# A nanobody interface on PTS cellobiose transporter subunit IIA

The target, bacterial PTS cellobiose transporter subunit IIA: MSKVERLSEVAMKIITCAGLAKSNYLLALEDAKKGNMEEAHKKLQEGSDVFSEAHHIHASALSDEMKQLEPQVTLLLVHAEDQLMNAETIKILVQELMEIHQPQ

The starting nanobody (VHH): QVQLQESGGGLVQPGGSLRLSCAASGFTDRIVWMYWVRQAPGEGREWVSVIYVKHGATYYADSVKGRFTIARDNVKNTLYLLMDSLKSDDTAVYYCAADVRPGDSRYTEKHWGQGTQVTVSS

Here is the predicted structure of the unmutated complex.
Amino acid sequence: MSKVERLSEVAMKIITCAGLAKSNYLLALEDAKKGNMEEAHKKLQEGSDVFSEAHHIHASALSDEMKQLEPQVTLLLVHAEDQLMNAETIKILVQELMEIHQPQ
Amino acid sequence: QVQLQESGGGLVQPGGSLRLSCAASGFTDRIVWMYWVRQAPGEGREWVSVIYVKHGATYYADSVKGRFTIARDNVKNTLYLLMDSLKSDDTAVYYCAADVRPGDSRYTEKHWGQGTQVTVSS
């Protein structure tokens, strides 16, 4: 496979997992707002598990780049990077918002 | 060991529909990702669609979005590509692929099928 095809595969998988993680985080927040804290934590964990797959794919791509001794960058891969950061940021905010909705 | 076999290719007129199948066998419980990839004559391979097996999340190339649907039957371990509104540009050999995680490794190995020909011609 060409470099562009290989990097496109990497990017697509990262984007898919980051999007699914973000969806689970936001659904966790919905459950917390309704007082369903046990379900909220389950969805938060599921989102974290999916994000872990994106992180593994990303780490593997970084390792491969180091072996190539050249930049391995495409616009789609840059988009994948922003989706990873976005999902991680949303997780942090959802955790804080869940604390606010937790019964005292 | 995972083995993949595509079927369902053929000749179809523009605007027509076709369903591709990819039967997976072997240690299929270790499949993490499944894909459709196509290669037109004289061109490089193009990713068509991907599915994350555990959760069913999907992704499509812009060139096929809205026209193609990827789906997986977990019971039969069969991947499908439902192709609608076919165009001459869709003419290609279509390959099924899977990322398989052996043992407790964090890494995956890619397995390929042999391909099935789709020809869109008037």

The site is mostly helical. One stretch of the target runs from Glu5 to Leu20 and mixes charged Glu9 and Lys13 with Met12, Ile15, Thr16 and Cys17. Another supplies Val50, Glu53, His56 and Ile57. Numbering is sequential along each chain and follows no antibody scheme.

All structures here, and all gains, losses and ties, are computed rather than measured. Each candidate is made from the best design so far, called the template, and compared with it.

## Contacts at target Thr16, Glu53 and His56

The first candidate has glutamine in place of the binder's Val50, a CDR2 residue that only grazes target Thr16. The edit is predicted to destabilize the complex severely. No reliable binding geometry emerges, perhaps because a longer, polar side chain fits poorly in the valine's space.

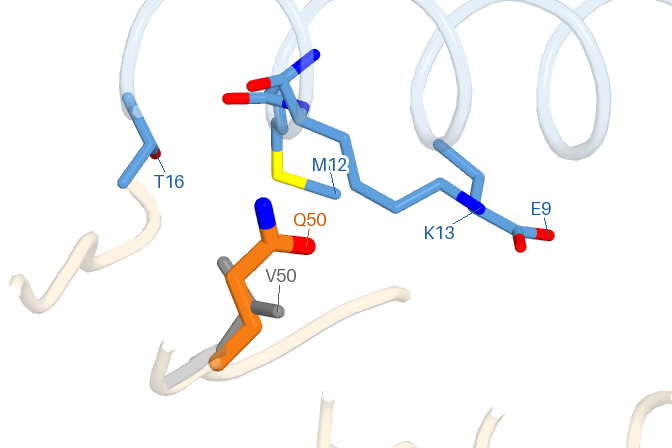
Glutamine (orange) in place of binder Val50 (gray), overlaid on the template's pose, with target Glu9, Met12, Lys13 and Thr16 in blue. Each close-up shows one of several predicted models, with close polar atoms joined by dashes; the text goes by what most predictions agree on, which may be fewer bonds.

Next comes tyrosine in place of Trp33 in CDR1. The tryptophan lies against target Lys13, Thr16, Cys17, Glu53 and Ile57 and hydrogen-bonds to Glu53. This candidate comes out far behind in the prediction. Its placement is uncertain, and a single ring probably cannot span both stretches of the site as the indole does.

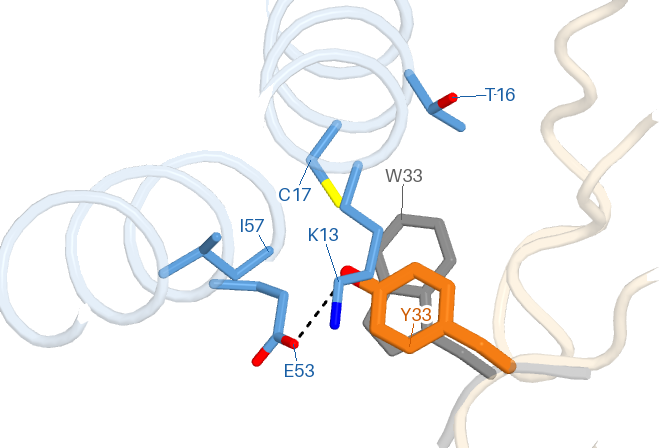
Tyrosine in place of Trp33, with target Lys13, Thr16, Cys17, Glu53 and Ile57.

In CDR3, glutamine goes in place of Arg106, which rests on target His56. Predicted affinity is about the same, and arginine stays. Glutamine hardly reaches His56, and binder Tyr59 loses contact with target Ile15, suggesting that neither contact matters much.

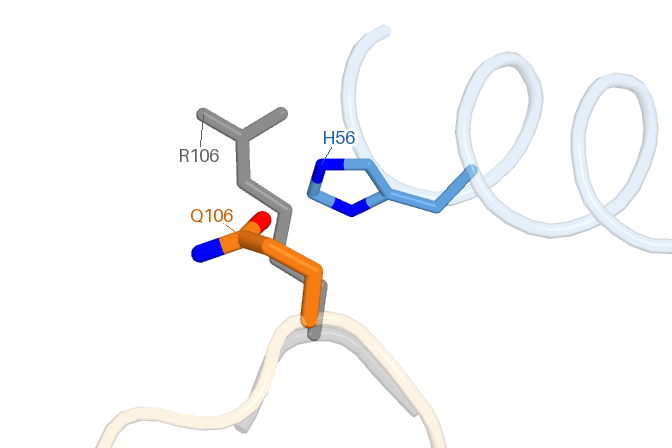
Glutamine in place of Arg106, with target His56.

## CDR2 along target Met12 to Leu20

Tyrosine in place of His55 changes a binder residue that touches target Leu20 and Val50. The edit is expected to enhance affinity, and this candidate becomes the template. Tyrosine keeps both contacts and also reaches target Glu46. Its larger ring may cover the hydrophobic patch better while offering a polar tip to the surroundings.

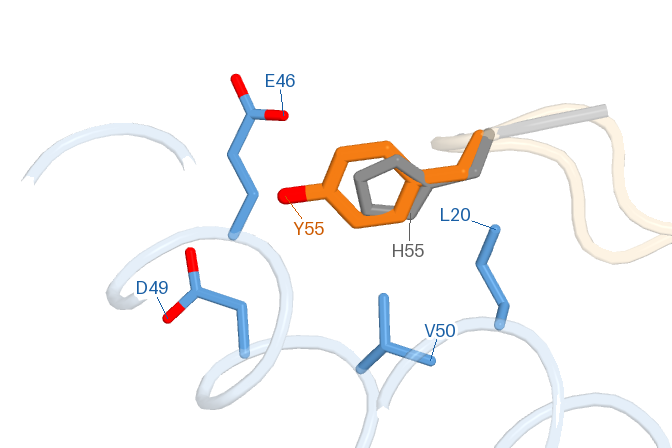
Tyrosine in place of His55, with target Leu20, Glu46, Asp49 and Val50.

The following candidate has leucine in place of that Tyr55, whose ring meets target Leu20, Glu46 and Val50. It falls far behind in the prediction, so tyrosine remains. There is no dependable pose to inspect, but hydrophobicity alone seems insufficient, and a branched side chain may be a poor substitute for a flat ring.

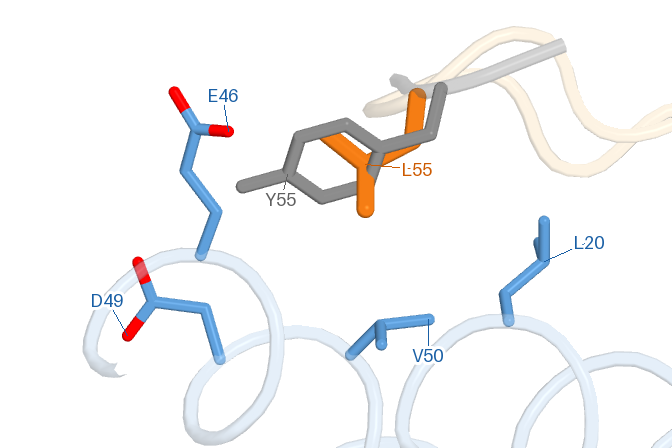
Leucine in place of Tyr55, with target Leu20, Glu46, Asp49 and Val50.

Serine in place of Thr58 removes a methyl group from a binder residue that brushes target Thr16. The prediction is essentially unchanged, and threonine is kept. Serine makes the same glancing contact, so the methyl appears to contribute little.

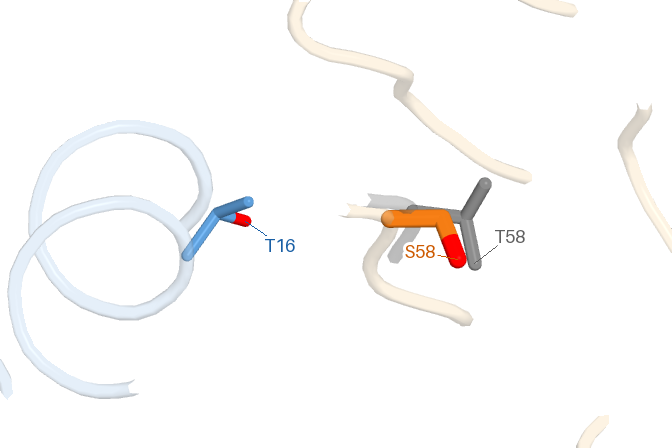
Serine in place of Thr58, with target Thr16.

One position along, threonine goes in place of Tyr59, which leans on target Met12. This is predicted to stabilize the complex and is carried forward. Threonine touches target Met12 and Ile15 and hydrogen-bonds to both the backbone and the side chain of Thr16. Those bonds plausibly explain the gain, since the short side chain holds its hydroxyl in a different spot from tyrosine's.

Other contacts shift too. Framework Arg45 gains packing and a salt bridge with target Glu5, and framework Trp47 meets target Ser8. Meanwhile binder Trp33 lets go of target Glu53, and binder Tyr52 leaves target Val50.

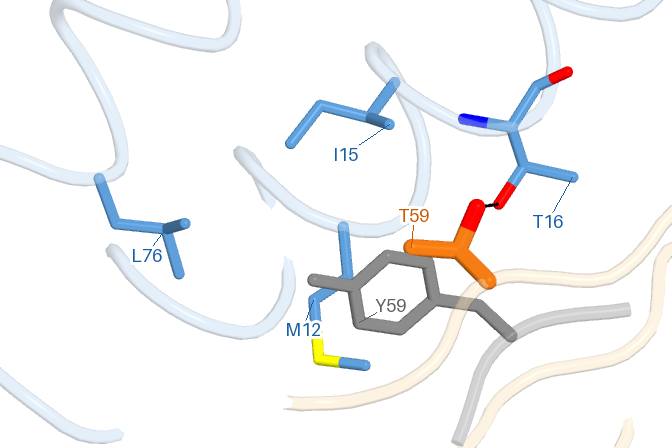
Threonine in place of Tyr59, with target Met12, Ile15, Thr16 and Leu76.

## Across the three CDR loops

Histidine is tried in place of binder Arg106, which in this template hydrogen-bonds to target Ser52, forms a salt bridge with Glu53 and lies against His56. The candidate comes out level in the prediction and is not adopted. Histidine hydrogen-bonds to Glu53 and His56 and still rests on the latter. Binder Trp33 regains its bond to Glu53, while Thr59 loses its contact with target Ile15 and its bond to the Thr16 backbone. These changes may roughly cancel.

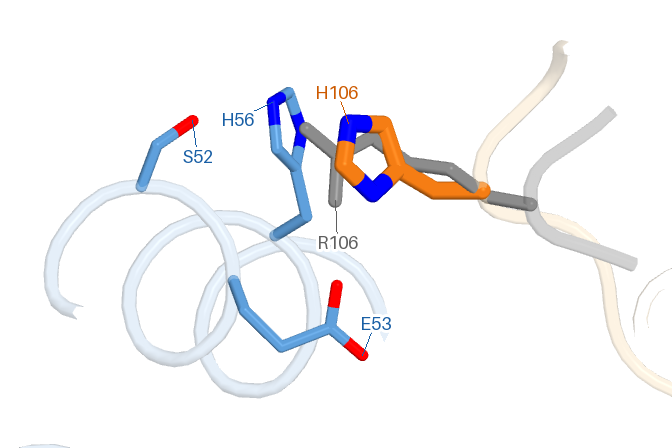
Histidine in place of Arg106, with target Ser52, Glu53 and His56.

Leucine in place of Ala57 enlarges a CDR2 side chain that sits against target Leu20. The edit is expected to reduce affinity sharply. The nanobody can no longer be placed with confidence, possibly because the loop lies too close to the helix to admit the extra bulk.

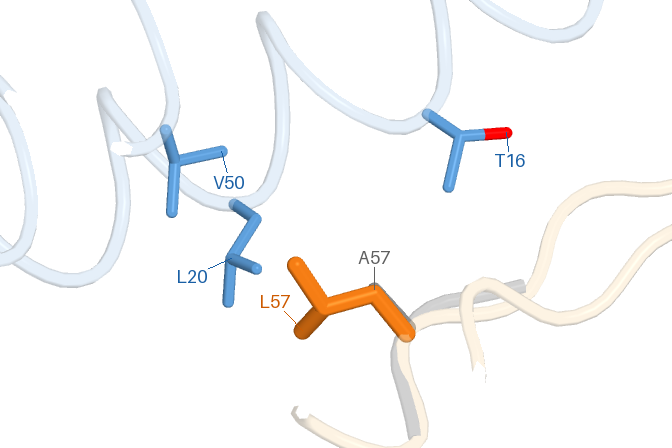
Leucine in place of Ala57, overlaid on the template's pose, with target Thr16, Leu20 and Val50.

Another candidate carries threonine in place of Ser105, a CDR3 residue with no lasting target contact. The predicted effect is neutral, and serine stays. Threonine does not engage the target either, which likely explains the tie.

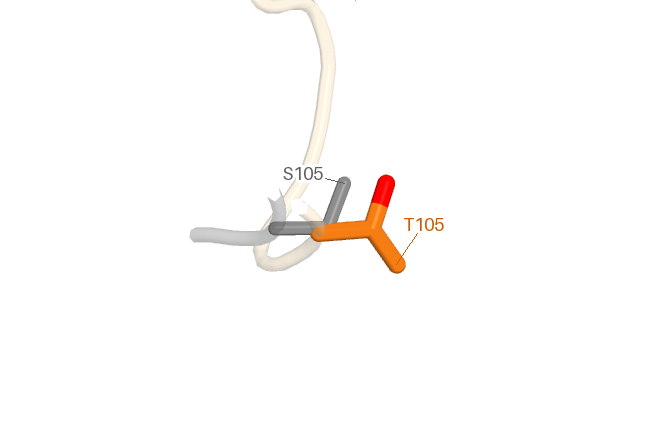
Threonine in place of Ser105, with no target residue close enough to draw.

In CDR1, alanine goes in place of Val32, which has no consistent partner on the target. Computed affinity holds about steady, and the template is unchanged. Alanine also finds no partner, and binder Thr59 slips off target Ile15 at little apparent cost.

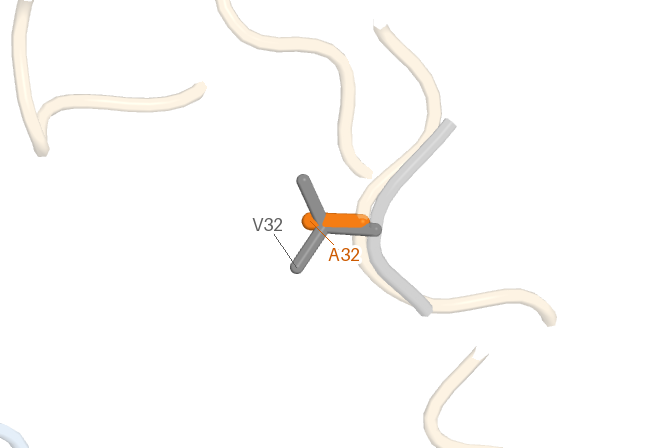
Alanine in place of Val32, with no target residue near enough to show.

Tyrosine in place of binder Trp33 returns on the current template, where the indole covers target Lys13, Thr16 and Cys17. It is predicted to destabilize the complex greatly and again yields no trustworthy pose. Because this template lacks the bond from Trp33 to target Glu53, the indole's broad surface is the likelier reason tryptophan is preferred.

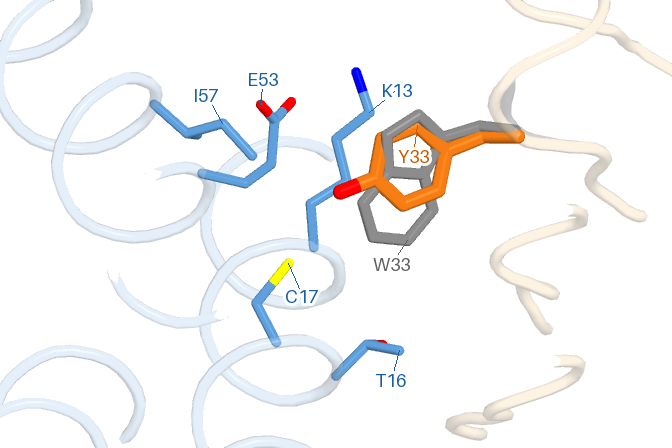
Tyrosine in place of Trp33, overlaid on the template's pose, with target Lys13, Thr16, Cys17, Glu53 and Ile57.

Alanine in place of Lys110 removes a CDR3 charge that pairs with target Glu9 but also sits near the like charge of target Lys13. The candidate comes out far behind in the prediction. Its binding mode is unresolved, but the result suggests that the salt bridge is worth more than any relief from repulsion.

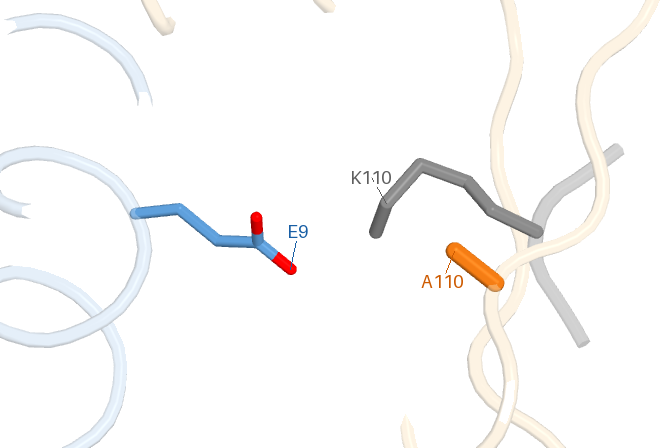
Alanine in place of Lys110, with target Glu9.

Aspartate in place of Tyr107 adds a negative charge at a CDR3 position that makes no regular contact with the target. Expected affinity hardly moves, and tyrosine is retained. Aspartate likewise stays out of the interface, probably too far away for its charge to matter. Binder Thr59 again loses touch with target Ile15.

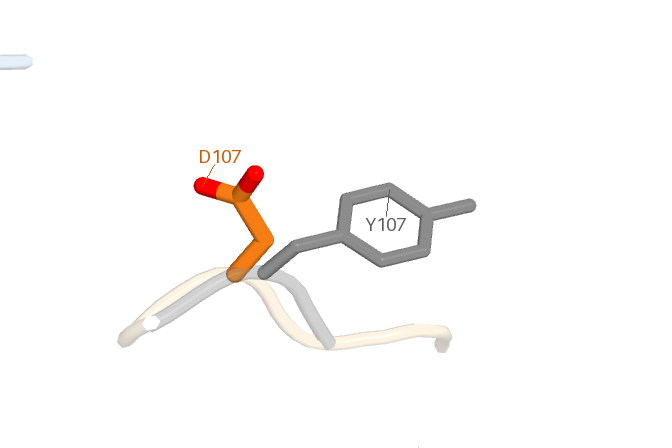
Aspartate in place of Tyr107, with no target residue within drawing range.

## CDR2 and CDR1 around target Cys17 and Val50

In CDR2, arginine goes in place of Tyr52, which rests against target Cys17. The edit is expected to enhance affinity and joins the template. Arg52 lies along target Glu53 and forms a salt bridge with it, while binder Arg106 gives up its own bridge to Glu53 and its contact with His56. Position 52 may be the better place from which to pair with this carboxylate.

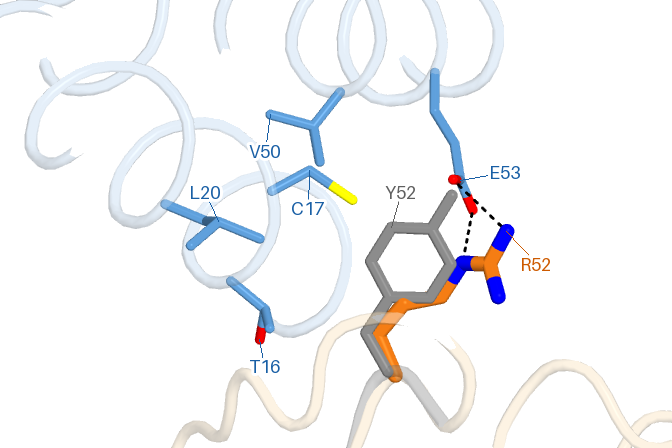
Arginine in place of Tyr52, with target Thr16, Cys17, Leu20, Val50 and Glu53.

Phenylalanine in place of binder Tyr55 takes the hydroxyl off a ring that covers target Leu20 and Val50. This candidate comes out behind in the prediction, so tyrosine stays. Phenylalanine touches the same two residues, and the contacts therefore do not explain the loss. The hydroxyl may simply suit the polar edge of the patch.

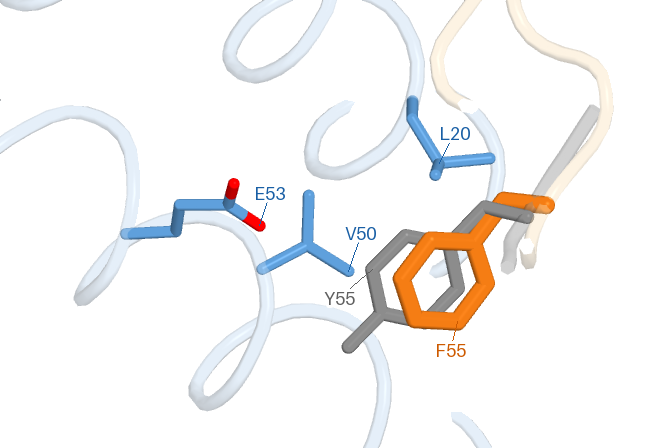
Phenylalanine in place of Tyr55, with target Leu20, Val50 and Glu53.

Serine in place of binder Trp33 puts a small polar group where the indole meets target Lys13, Thr16 and Cys17. The edit is predicted to destabilize the complex heavily. No credible arrangement of the two chains results, which is consistent with a need for a large aromatic surface here.

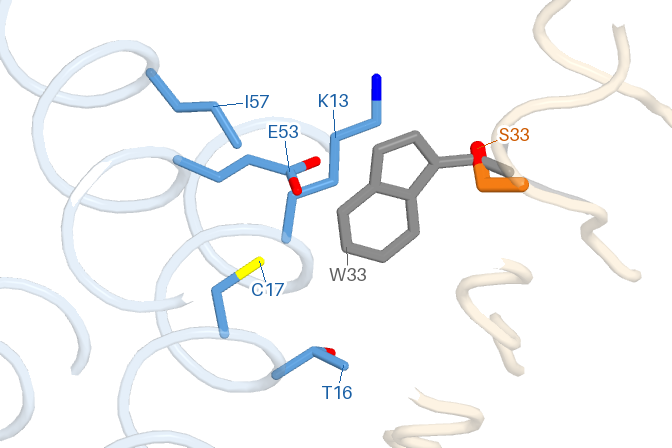
Serine in place of Trp33, overlaid on the template's pose, with target Lys13, Thr16, Cys17, Glu53 and Ile57.

## The whole interface

The best design overall has tyrosine in place of His55, threonine in place of Tyr59 and arginine in place of Tyr52. It comes out far ahead of the start in the prediction, and its interface is modelled with moderate confidence.

Its sequence: QVQLQESGGGLVQPGGSLRLSCAASGFTDRIVWMYWVRQAPGEGREWVSVIRVKYGATTYADSVKGRFTIARDNVKNTLYLLMDSLKSDDTAVYYCAADVRPGDSRYTEKHWGQGTQVTVSS

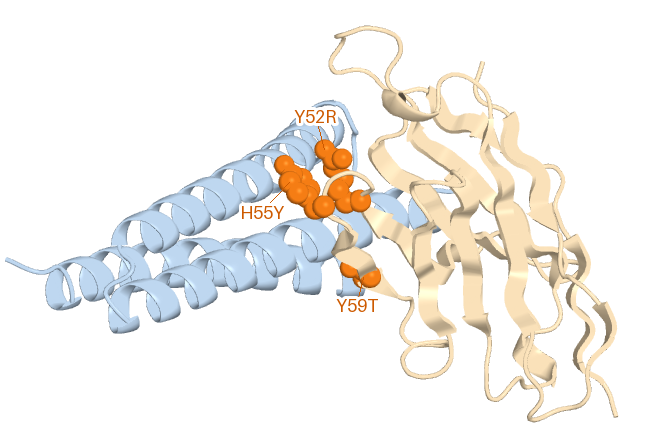
The final complex, with the target pale blue, the binder pale orange and the side chains that differ from the start (Arg52, Tyr55 and Thr59) as orange spheres.

Against this target, the predictions favor tryptophan at binder position 33, spread over target Lys13, Thr16 and Cys17. In CDR2 they favor arginine at 52 to pair with target Glu53, tyrosine at 55 to cover target Leu20 and Val50, and threonine at 59 to hydrogen-bond to target Thr16. In CDR3 they favor lysine at 110, opposite target Glu9.

Several unedited binder residues complete the modelled interface, so their preferences are untested. Tyr35 hydrogen-bonds to target Glu9 and Lys13, Asp99 forms a salt bridge with Lys13, and framework Arg45 and Trp47 hold the region around target Glu5. Binder positions 32, 58, 105, 106 and 107 tolerate the substitutions tried without gaining from them.

The predictions argue against shrinking the binder's Trp33, trimming Lys110 to alanine, or exchanging Tyr55 for leucine or phenylalanine. They also disfavor glutamine at binder position 50 and leucine at 57, where compact, nonpolar valine and alanine sit against target Met12 and Leu20, respectively.